The target is a type II toxin-antitoxin system RelE/ParE family toxin from Pseudomonadota.

Target sequence: MPTKKPIIWMGSSRSDLTKMPEAVKKDFGGALHGAQEGRSPEQAKALKGKVKGAVQLSEDDDGDTYRAVYTTELNDIVYVLHCFQKKSKSGISTPRIDVDLIERRLKDARMLHKQRRKAKR

Starting nanobody (VHH) binder, numbered sequentially along the chain: QVQLQESGGGLVQPGGSLRLSCAASGLTIRFNYMSWYRQAPGKERELVATTGPFGVDTQYADSVKGRFTISRDNAKNTVSLQMNSLKPEDTAVYYCNLEEFYYGGFREYWGQGTQVTVSS

The predicted pose of the binder on its target:
């Protein structure tokens, strides 16, 4: 029956997630598990603009906001692009440094995905 | 239940080689990052090598680069660590590690460890 999609962690995203509070890690872990099974978590938000194709999870813990950004547009693999804490001083919007990192890693994930499909032929 | 079982440890002279193996049961390893750690007496456990699905994101501790090679065999559901040019400093208990997401979050699995001793 349906096999779980692999996760590939771009850059430091794995270590960044593991440093988050336990409650946040549990919520993101469950959501990422659902994404591996082809489901769209209720808390997921499609990103737009230069990071279109990525999906964001948000979780609040003790007054702080945490984010995990991944993509499922590249069939059969979940690429986790960036996991970070949103500092409250930047309001609702994602800080530019995080948006730029997500954009770069999304391009990297797309290139990596193309290379894998060619190598498997 | 997910279980990890290491094998291949032993006593070897400096400059020798060993191949460690870790057999997984209860889930397929091909979707997971697999790692080897080691712990020498009186020291903290340290990462030795890690490899992701399809062999991507393979990384080594600086102290073992060029000497150790991590590999996976998804058909046998095993991960291996080829250890060449062994030094007394490599003496430790070596552990296999797997991390998995599930509906309740995130969890790790560890093997029981296999002793590697490099001595004259």
């Amino acid at each position: 029956m349906p096999t779980k999609k692999p996760i590939i962690w771009m850059g430091s995203s794995r270590s960044d997630l593991t440093k988050m509070p336990e409650a946040v890690k549990k919520d993101f872990g469950g959501a990422l598990h659902g994404a591996q099974e082809g489901r769209s978590p209720e808390q997921a938000k499609a990103l737009k603009g230069k990071v279109k194709g990525a999906v964001q999870l948000s979780e609040d813990d003790d007054g702080d906001t945490y984010r995990a950004v991944y993509t499922t547009e590249l069939n059969d693999i979940v690429y986790v692009l960036h996991c970070f804490q949103k500092k409250s001083k930047s309001g609702i919007s994602t800080p530019r440094i995080d948006v730029d990192l997500i954009e770069r890693r999304l391009k990297d994930a797309r290139m990596l995905h193309k290379q894998r499909r060619k190598a498997k032929r | 239940q997910v279980q990890l079982q290491e094998s291949g440890g032993g006593l070897v002279q400096p400059g020798g080689s060993l191949r460690l193996s870790c057999a997984a049961s209860g889930l397929t390893i091909r979707f997971n990052y697999m790692s080897w750690y080691r712990q020498a007496p009186g020291k903290e456990r340290e990462l030795v090598a890690t490899t992701g699905p399809f062999g991507v994101d393979t990384q080594y501790a600086d102290s073992v680069k060029g000497r150790f090679t991590i590999s996976r065999d998804n058909a046998k559901n095993t991960v291996s660590l080829q250890m060449n040019s062994l030094k007394p400093e490599d003496t430790a208990v070596y552990y296999c590690n797997l991390e998995e997401f599930y509906y309740g979050g995130f969890r790790e699995y560890w093997g029981q460890g296999t002793q590697v001793t490099v001595s004259s």

All structures and effects described here come from computer prediction rather than measurement.

What happens when the binder takes the mutation F54Q, which trades an aromatic ring in CDR2 for a polar amide? The starting design has no reliable placement on the target, so the partners of F54 are unknown.

Computed binding goes down, and the starting design remains the parent sequence. The variant cannot be placed reliably either. A loss of nonpolar surface is a possible cause, but there are no contacts to confirm it.

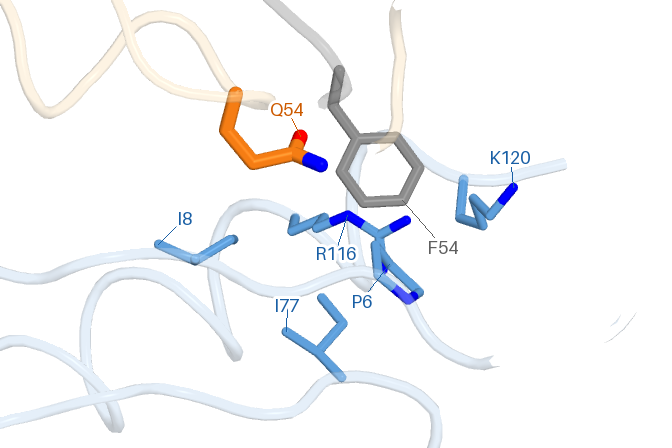
Binder mutation F54Q, with the old side chain in gray, the new one in orange, and target residues P6, I8, I77, R116 and K120 in blue. Here and below, any dashes link polar atoms that lie close in one sampled model; the discussion ignores those that don't recur across predictions.

How does F101H fare, with a smaller, more polar ring replacing a CDR3 phenylalanine whose contacts are also unknown?

The mutation is predicted to be deleterious and is dropped. The arrangement of the complex stays uncertain. Histidine is still flat and aromatic, so the result suggests that having a ring is not enough at binder position 101, and that added polarity may be costly.

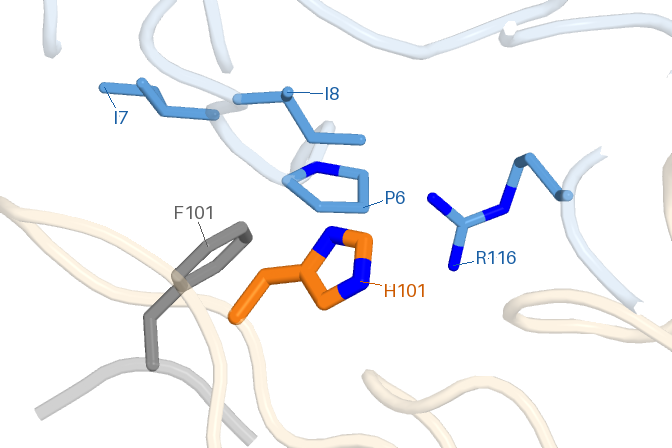
Binder mutation F101H, with the parent overlaid on the variant's pose, beside target P6, I7, I8 and R116.

What does F54S do to the same parent sequence? It replaces the CDR2 ring, still without assigned partners, with a short side chain bearing a hydroxyl.

Serine is disfavored by the calculation, so F54 stays. No trustworthy complex emerges. Two polar residues of different lengths have now lowered computed binding here, which points tentatively to a need for bulk or hydrophobicity.

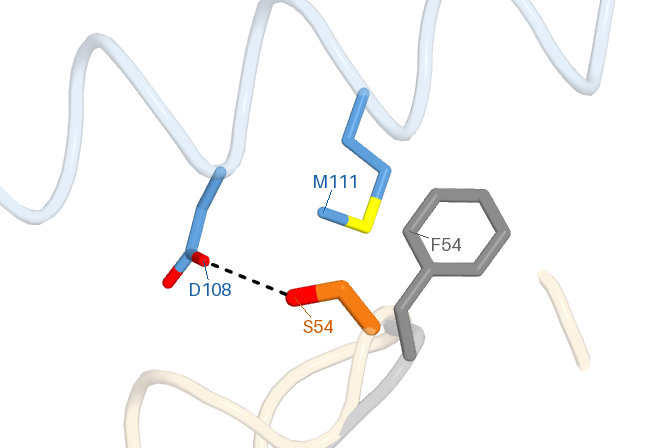
Binder mutation F54S, with the parent overlaid on the variant's pose, beside target D108 and M111.

Does it matter if the binder's CDR1 loses a single hydroxyl group through Y33F? What Y33 touches in the parent sequence cannot be established.

Computed binding goes down, and the tyrosine is retained. The variant's position on the target is unresolved. Because the ring is preserved, the hydroxyl is the likely source of the difference, perhaps through a hydrogen bond that phenylalanine cannot make.

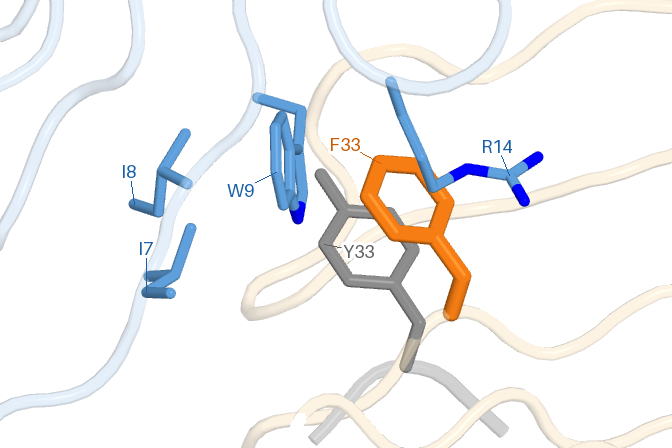
Binder mutation Y33F, shown with target I7, I8, W9 and R14.

What if the CDR2 phenylalanine, its surroundings still undefined, is enlarged to a double ring by F54W?

This mutation is predicted to be neutral, and the parent sequence is unchanged. There is again no dependable picture of the interface. Set beside glutamine and serine, however, tryptophan suggests that binder position 54 prefers a large aromatic side chain and is flexible about which one.

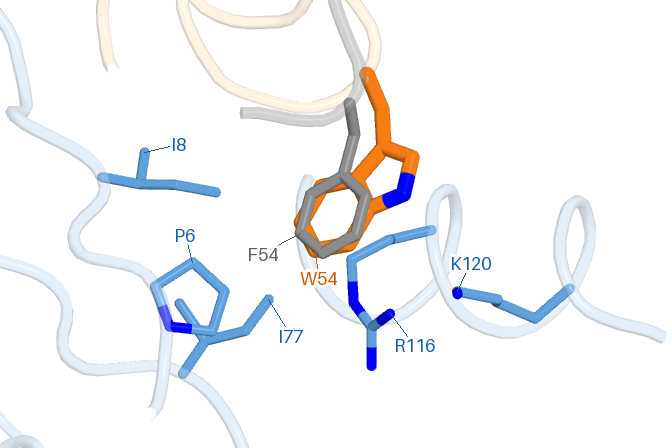
Binder mutation F54W, shown with target P6, I8, I77, R116 and K120.

How does the binder respond to Y103L, which turns a CDR3 tyrosine with no established contacts into a branched aliphatic residue?

Computed binding stays about the same, and the mutation is not adopted. The binding geometry remains undetermined. In this background, neither the ring nor the hydroxyl appears to offer much that leucine lacks.

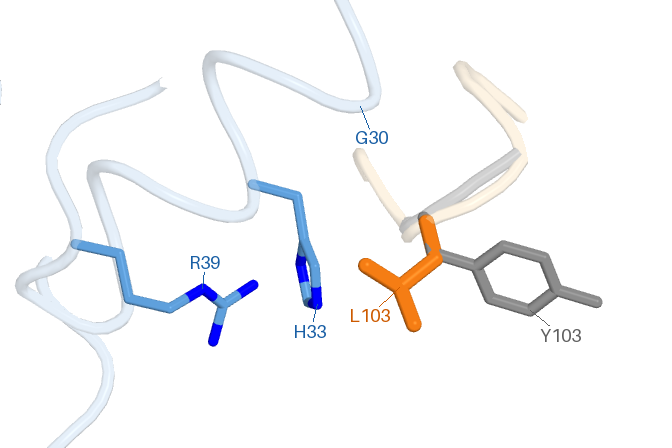
Binder mutation Y103L, shown with target G30, H33 and R39.

What is the effect of placing a negative charge in CDR3 with F101D? The phenylalanine it replaces has no securely modelled neighbors on the target.

The calculation disfavors this variant, and the parent sequence stands. No contacts can be assigned to the aspartate. As with histidine, a nonpolar side chain has given way to one that is more costly to remove from water, which may account for both results.

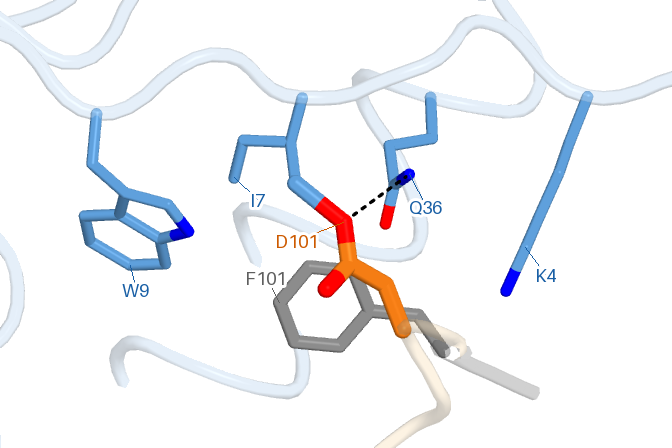
Binder mutation F101D, with the parent overlaid on the variant's pose, beside target K4, I7, W9 and Q36.

What follows from V56G, which removes the side chain of a CDR2 valine whose partners are unknown?

It is predicted to be deleterious, so valine is kept. The variant has no well-defined orientation on the target. Glycine both removes nonpolar surface and loosens the backbone, and either change could be responsible.

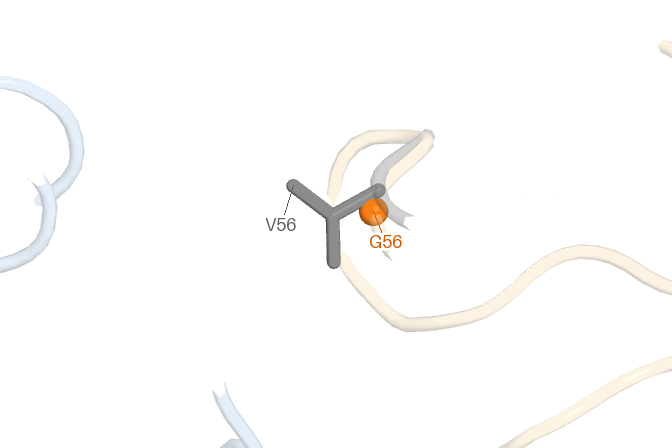
Binder mutation V56G, with the parent overlaid on the variant's pose and no target residue near enough to draw.

How does glycine behave in CDR3, where F101G removes the whole side chain? The contacts of F101 in the parent sequence remain uncertain.

Computed binding falls, and the variant is set aside. Its placement is too doubtful to interpret. Histidine, aspartate and glycine all offer less hydrophobic surface than phenylalanine, so a reasonable inference is that binder position 101 needs some nonpolar character.

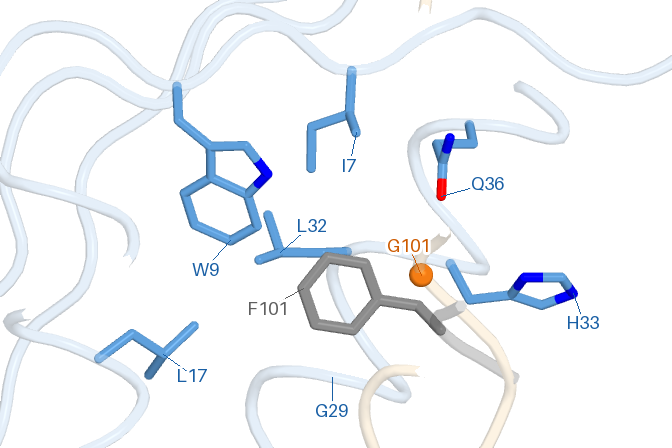
Binder mutation F101G, shown with target I7, W9, L17, G29, L32, H33 and Q36.

What does V56I do? It lengthens the CDR2 valine, which has no assigned contacts, by one carbon while keeping its branched shape.

Computed binding goes up, and V56I becomes part of the parent sequence. The complex can now be modelled with confidence, with binder I56 resting against I8 in a target strand and L112 in a target helix. Both are aliphatic, and the extra carbon probably helps the binder reach them. The order of preference, isoleucine over valine over glycine, fits a hydrophobic patch that rewards fuller coverage.

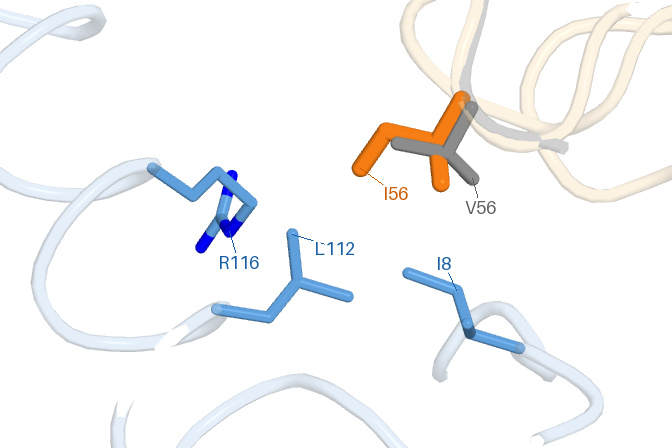
Binder mutation V56I, shown with target I8, L112 and R116.

What happens when F31I exchanges a flat ring for a branched side chain in CDR1? In the new parent sequence, binder F31 lies against K4 and P6, in a loop near the target's N terminus.

Computed binding rises sharply, and F31I is carried forward alongside V56I. Binder I31 keeps contact with target K4 and P6 and also reaches K5. Elsewhere, binder F101 gains a backbone hydrogen bond to target K4. The more compact isoleucine may fit the proline ring and the hydrocarbon stems of the lysines better, letting this target loop settle against CDR1 and CDR3 together.

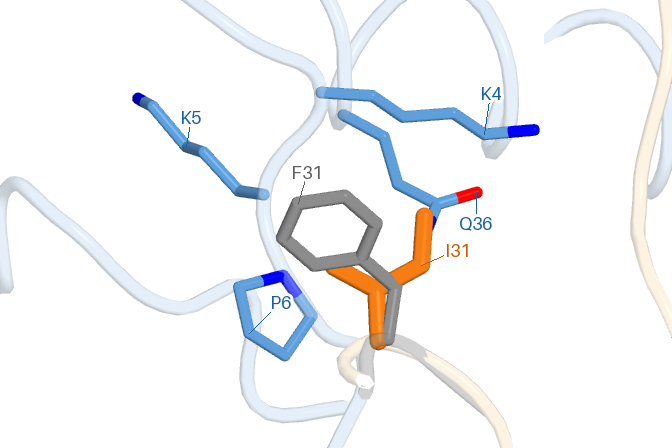
Binder mutation F31I, shown with target K4, K5, P6 and Q36.

How does the charge reversal E100R in CDR3 turn out, given that binder E100 makes only glancing contact with target K4?

It is predicted to be strongly deleterious, and E100 stays. The arginine puts a positive charge close to that of target K4, so repulsion is the likely cause. Binder F106 picks up a contact with target K25, but this does not make up the loss. Charges act over a distance, which may be why a residue with so little direct contact matters so much.

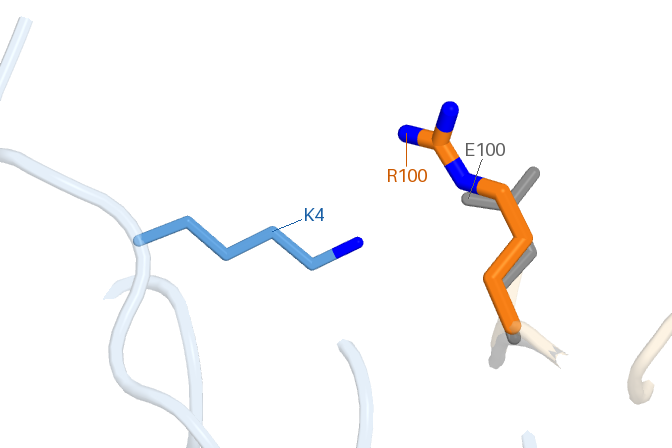
Binder mutation E100R, shown with target K4.

What comes of P53L, which substitutes a larger, more flexible nonpolar residue for the CDR2 proline that sits against target P6?

The calculation strongly disfavors it, and the parent sequence keeps its proline. The binder no longer has a reliable placement, so contacts cannot show what went wrong. Proline restricts the backbone and may hold CDR2 in a shape that presents binder F54 and I56 to the target. Leucine could also simply be too large for the space.

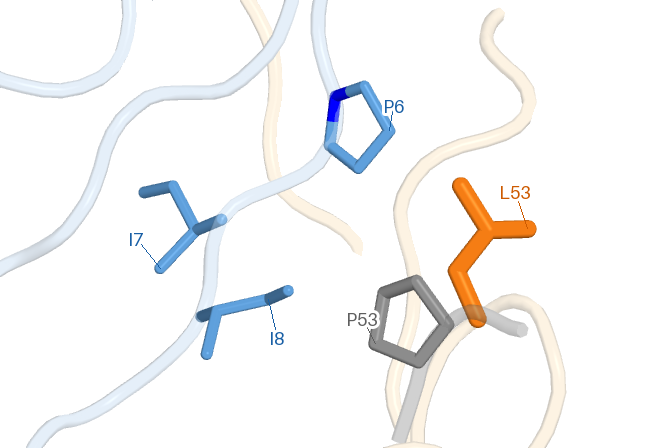
Binder mutation P53L, with the variant overlaid on the parent's pose, beside target P6, I7 and I8.

What does F54W do in a parent sequence that carries F31I/V56I? Here the binder's F54, in CDR2, touches the target loop residues P6 and I77 and the helix residue R116.

Computed binding is essentially unchanged, so phenylalanine remains. Tryptophan meets the same target residues, while binder I31 loses its contact with target K5. Either ring can plausibly cover the proline and isoleucine and lie along the arginine, and the larger one finds no new partner. This largely nonpolar setting may also explain why glutamine and serine are disfavored in the starting design.

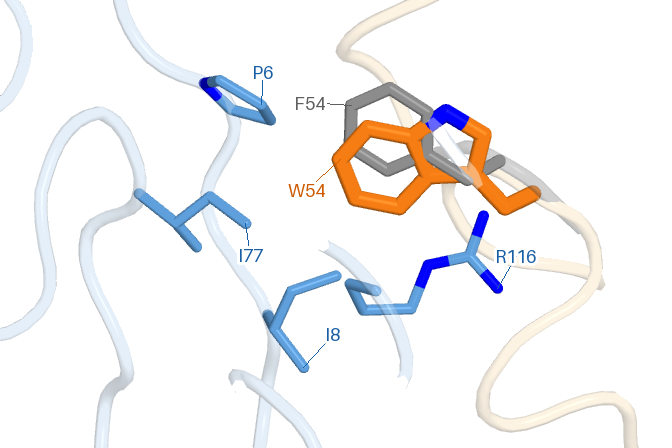
Binder mutation F54W, shown with target P6, I77, I8 and R116.

What is the result of E99K, which swaps an acidic CDR3 residue for a basic one? In the parent sequence, binder E99 forms a salt bridge with R14 on a target helix.

Computed binding goes down steeply, and the mutation is discarded. The variant cannot be positioned with confidence, leaving the lysine's contacts unknown. Most likely, it removes the attraction to target R14 and introduces repulsion. Together with E100R, it suggests that this stretch of CDR3 should avoid positive charge where it faces the target's basic residues.

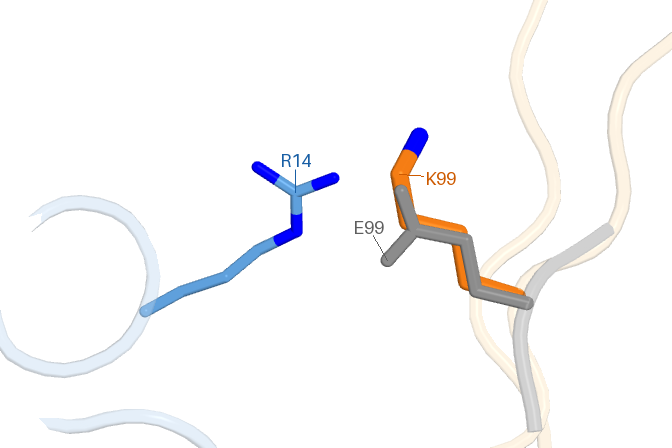
Binder mutation E99K, with the variant overlaid on the parent's pose, beside target R14.

How does F101P affect the design? In the parent sequence, this CDR3 phenylalanine contacts target I7, W9, L17, G29, L32 and H33, and it makes backbone hydrogen bonds to target K4 and H33.

The mutation is predicted to be beneficial and joins the parent sequence. Binder P101 keeps the backbone hydrogen bond to target K4 and still touches G29, L32 and H33. It gives up the contacts with target I7, W9 and L17, as well as the hydrogen bond to H33. Other binder residues gain interactions: Y33 meets target R14, Y102 meets target H33, and G105 forms a hydrogen bond with target K26, backbone to backbone.

A plausible reading is that proline stiffens CDR3 in a shape that fits along the target helix, so gains across the interface outweigh the local losses. Proline also keeps a nonpolar side chain, unlike histidine, aspartate and glycine, although those are tested only in the starting design.

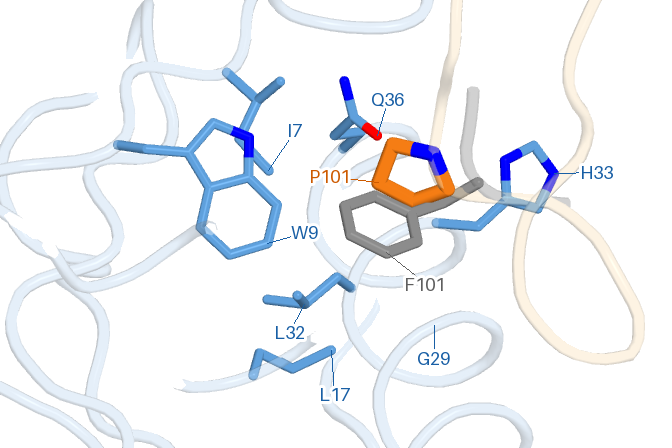
Binder mutation F101P, shown with target I7, W9, L17, G29, L32, H33 and Q36.

The best design overall is F31I/V56I/F101P, with a confidently modelled interface and computed binding far above that of the starting nanobody.

Final sequence: QVQLQESGGGLVQPGGSLRLSCAASGLTIRINYMSWYRQAPGKERELVATTGPFGIDTQYADSVKGRFTISRDNAKNTVSLQMNSLKPEDTAVYYCNLEEPYYGGFREYWGQGTQVTVSS

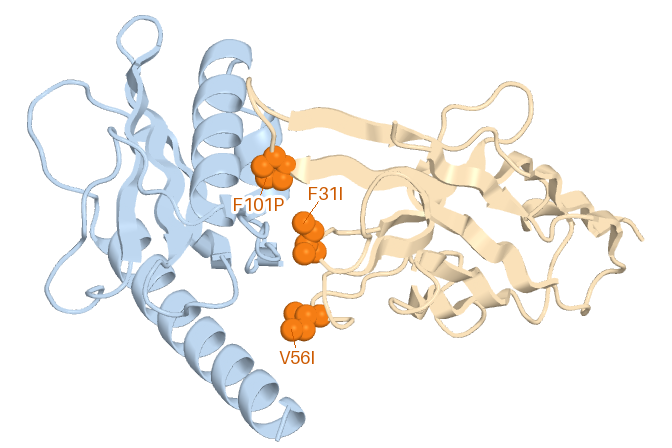
The whole final complex, with the target in pale blue, the binder in pale orange, and the side chains that differ from the start as orange spheres.

Against this target, the predictions favor a binder that covers the N-terminal loop and adjoining strand with well-fitted nonpolar side chains. Isoleucine is preferred to phenylalanine at binder position 31, against target K4, K5 and P6, and to valine at position 56, against target I8, L112 and R116. Binder position 53 favors proline over leucine beside target P6 and I8. Position 54 favors a large aromatic residue, either phenylalanine or tryptophan, over target P6, I77 and R116. Tyrosine is preferred at binder position 33, where in the final model it touches target W9 and R14 and hydrogen bonds to the W9 backbone, a likely reason for the cost of Y33F.

In CDR3, the predictions favor acidic residues followed by a rigid, nonpolar one. Binder E99 and E100 form salt bridges with target R14 and K4, respectively, in the final model, and P101 sits against the target helix at G29, L32 and H33. Binder F106 covers target W9, L17 and G29, while Y102 and the G105 backbone add contacts along that helix, though none of these three is tested by mutation. Binder Y103 touches target H33 and hydrogen bonds to E37, but leucine is neutral there in the starting design, so a need for tyrosine is unproven.

The changes the calculation disfavors most are positive charge at binder positions 99 and 100 and leucine in place of P53. It also argues against small or polar residues at 54, glycine at 56, polar residues or glycine at 101, and removal of the hydroxyl at 33.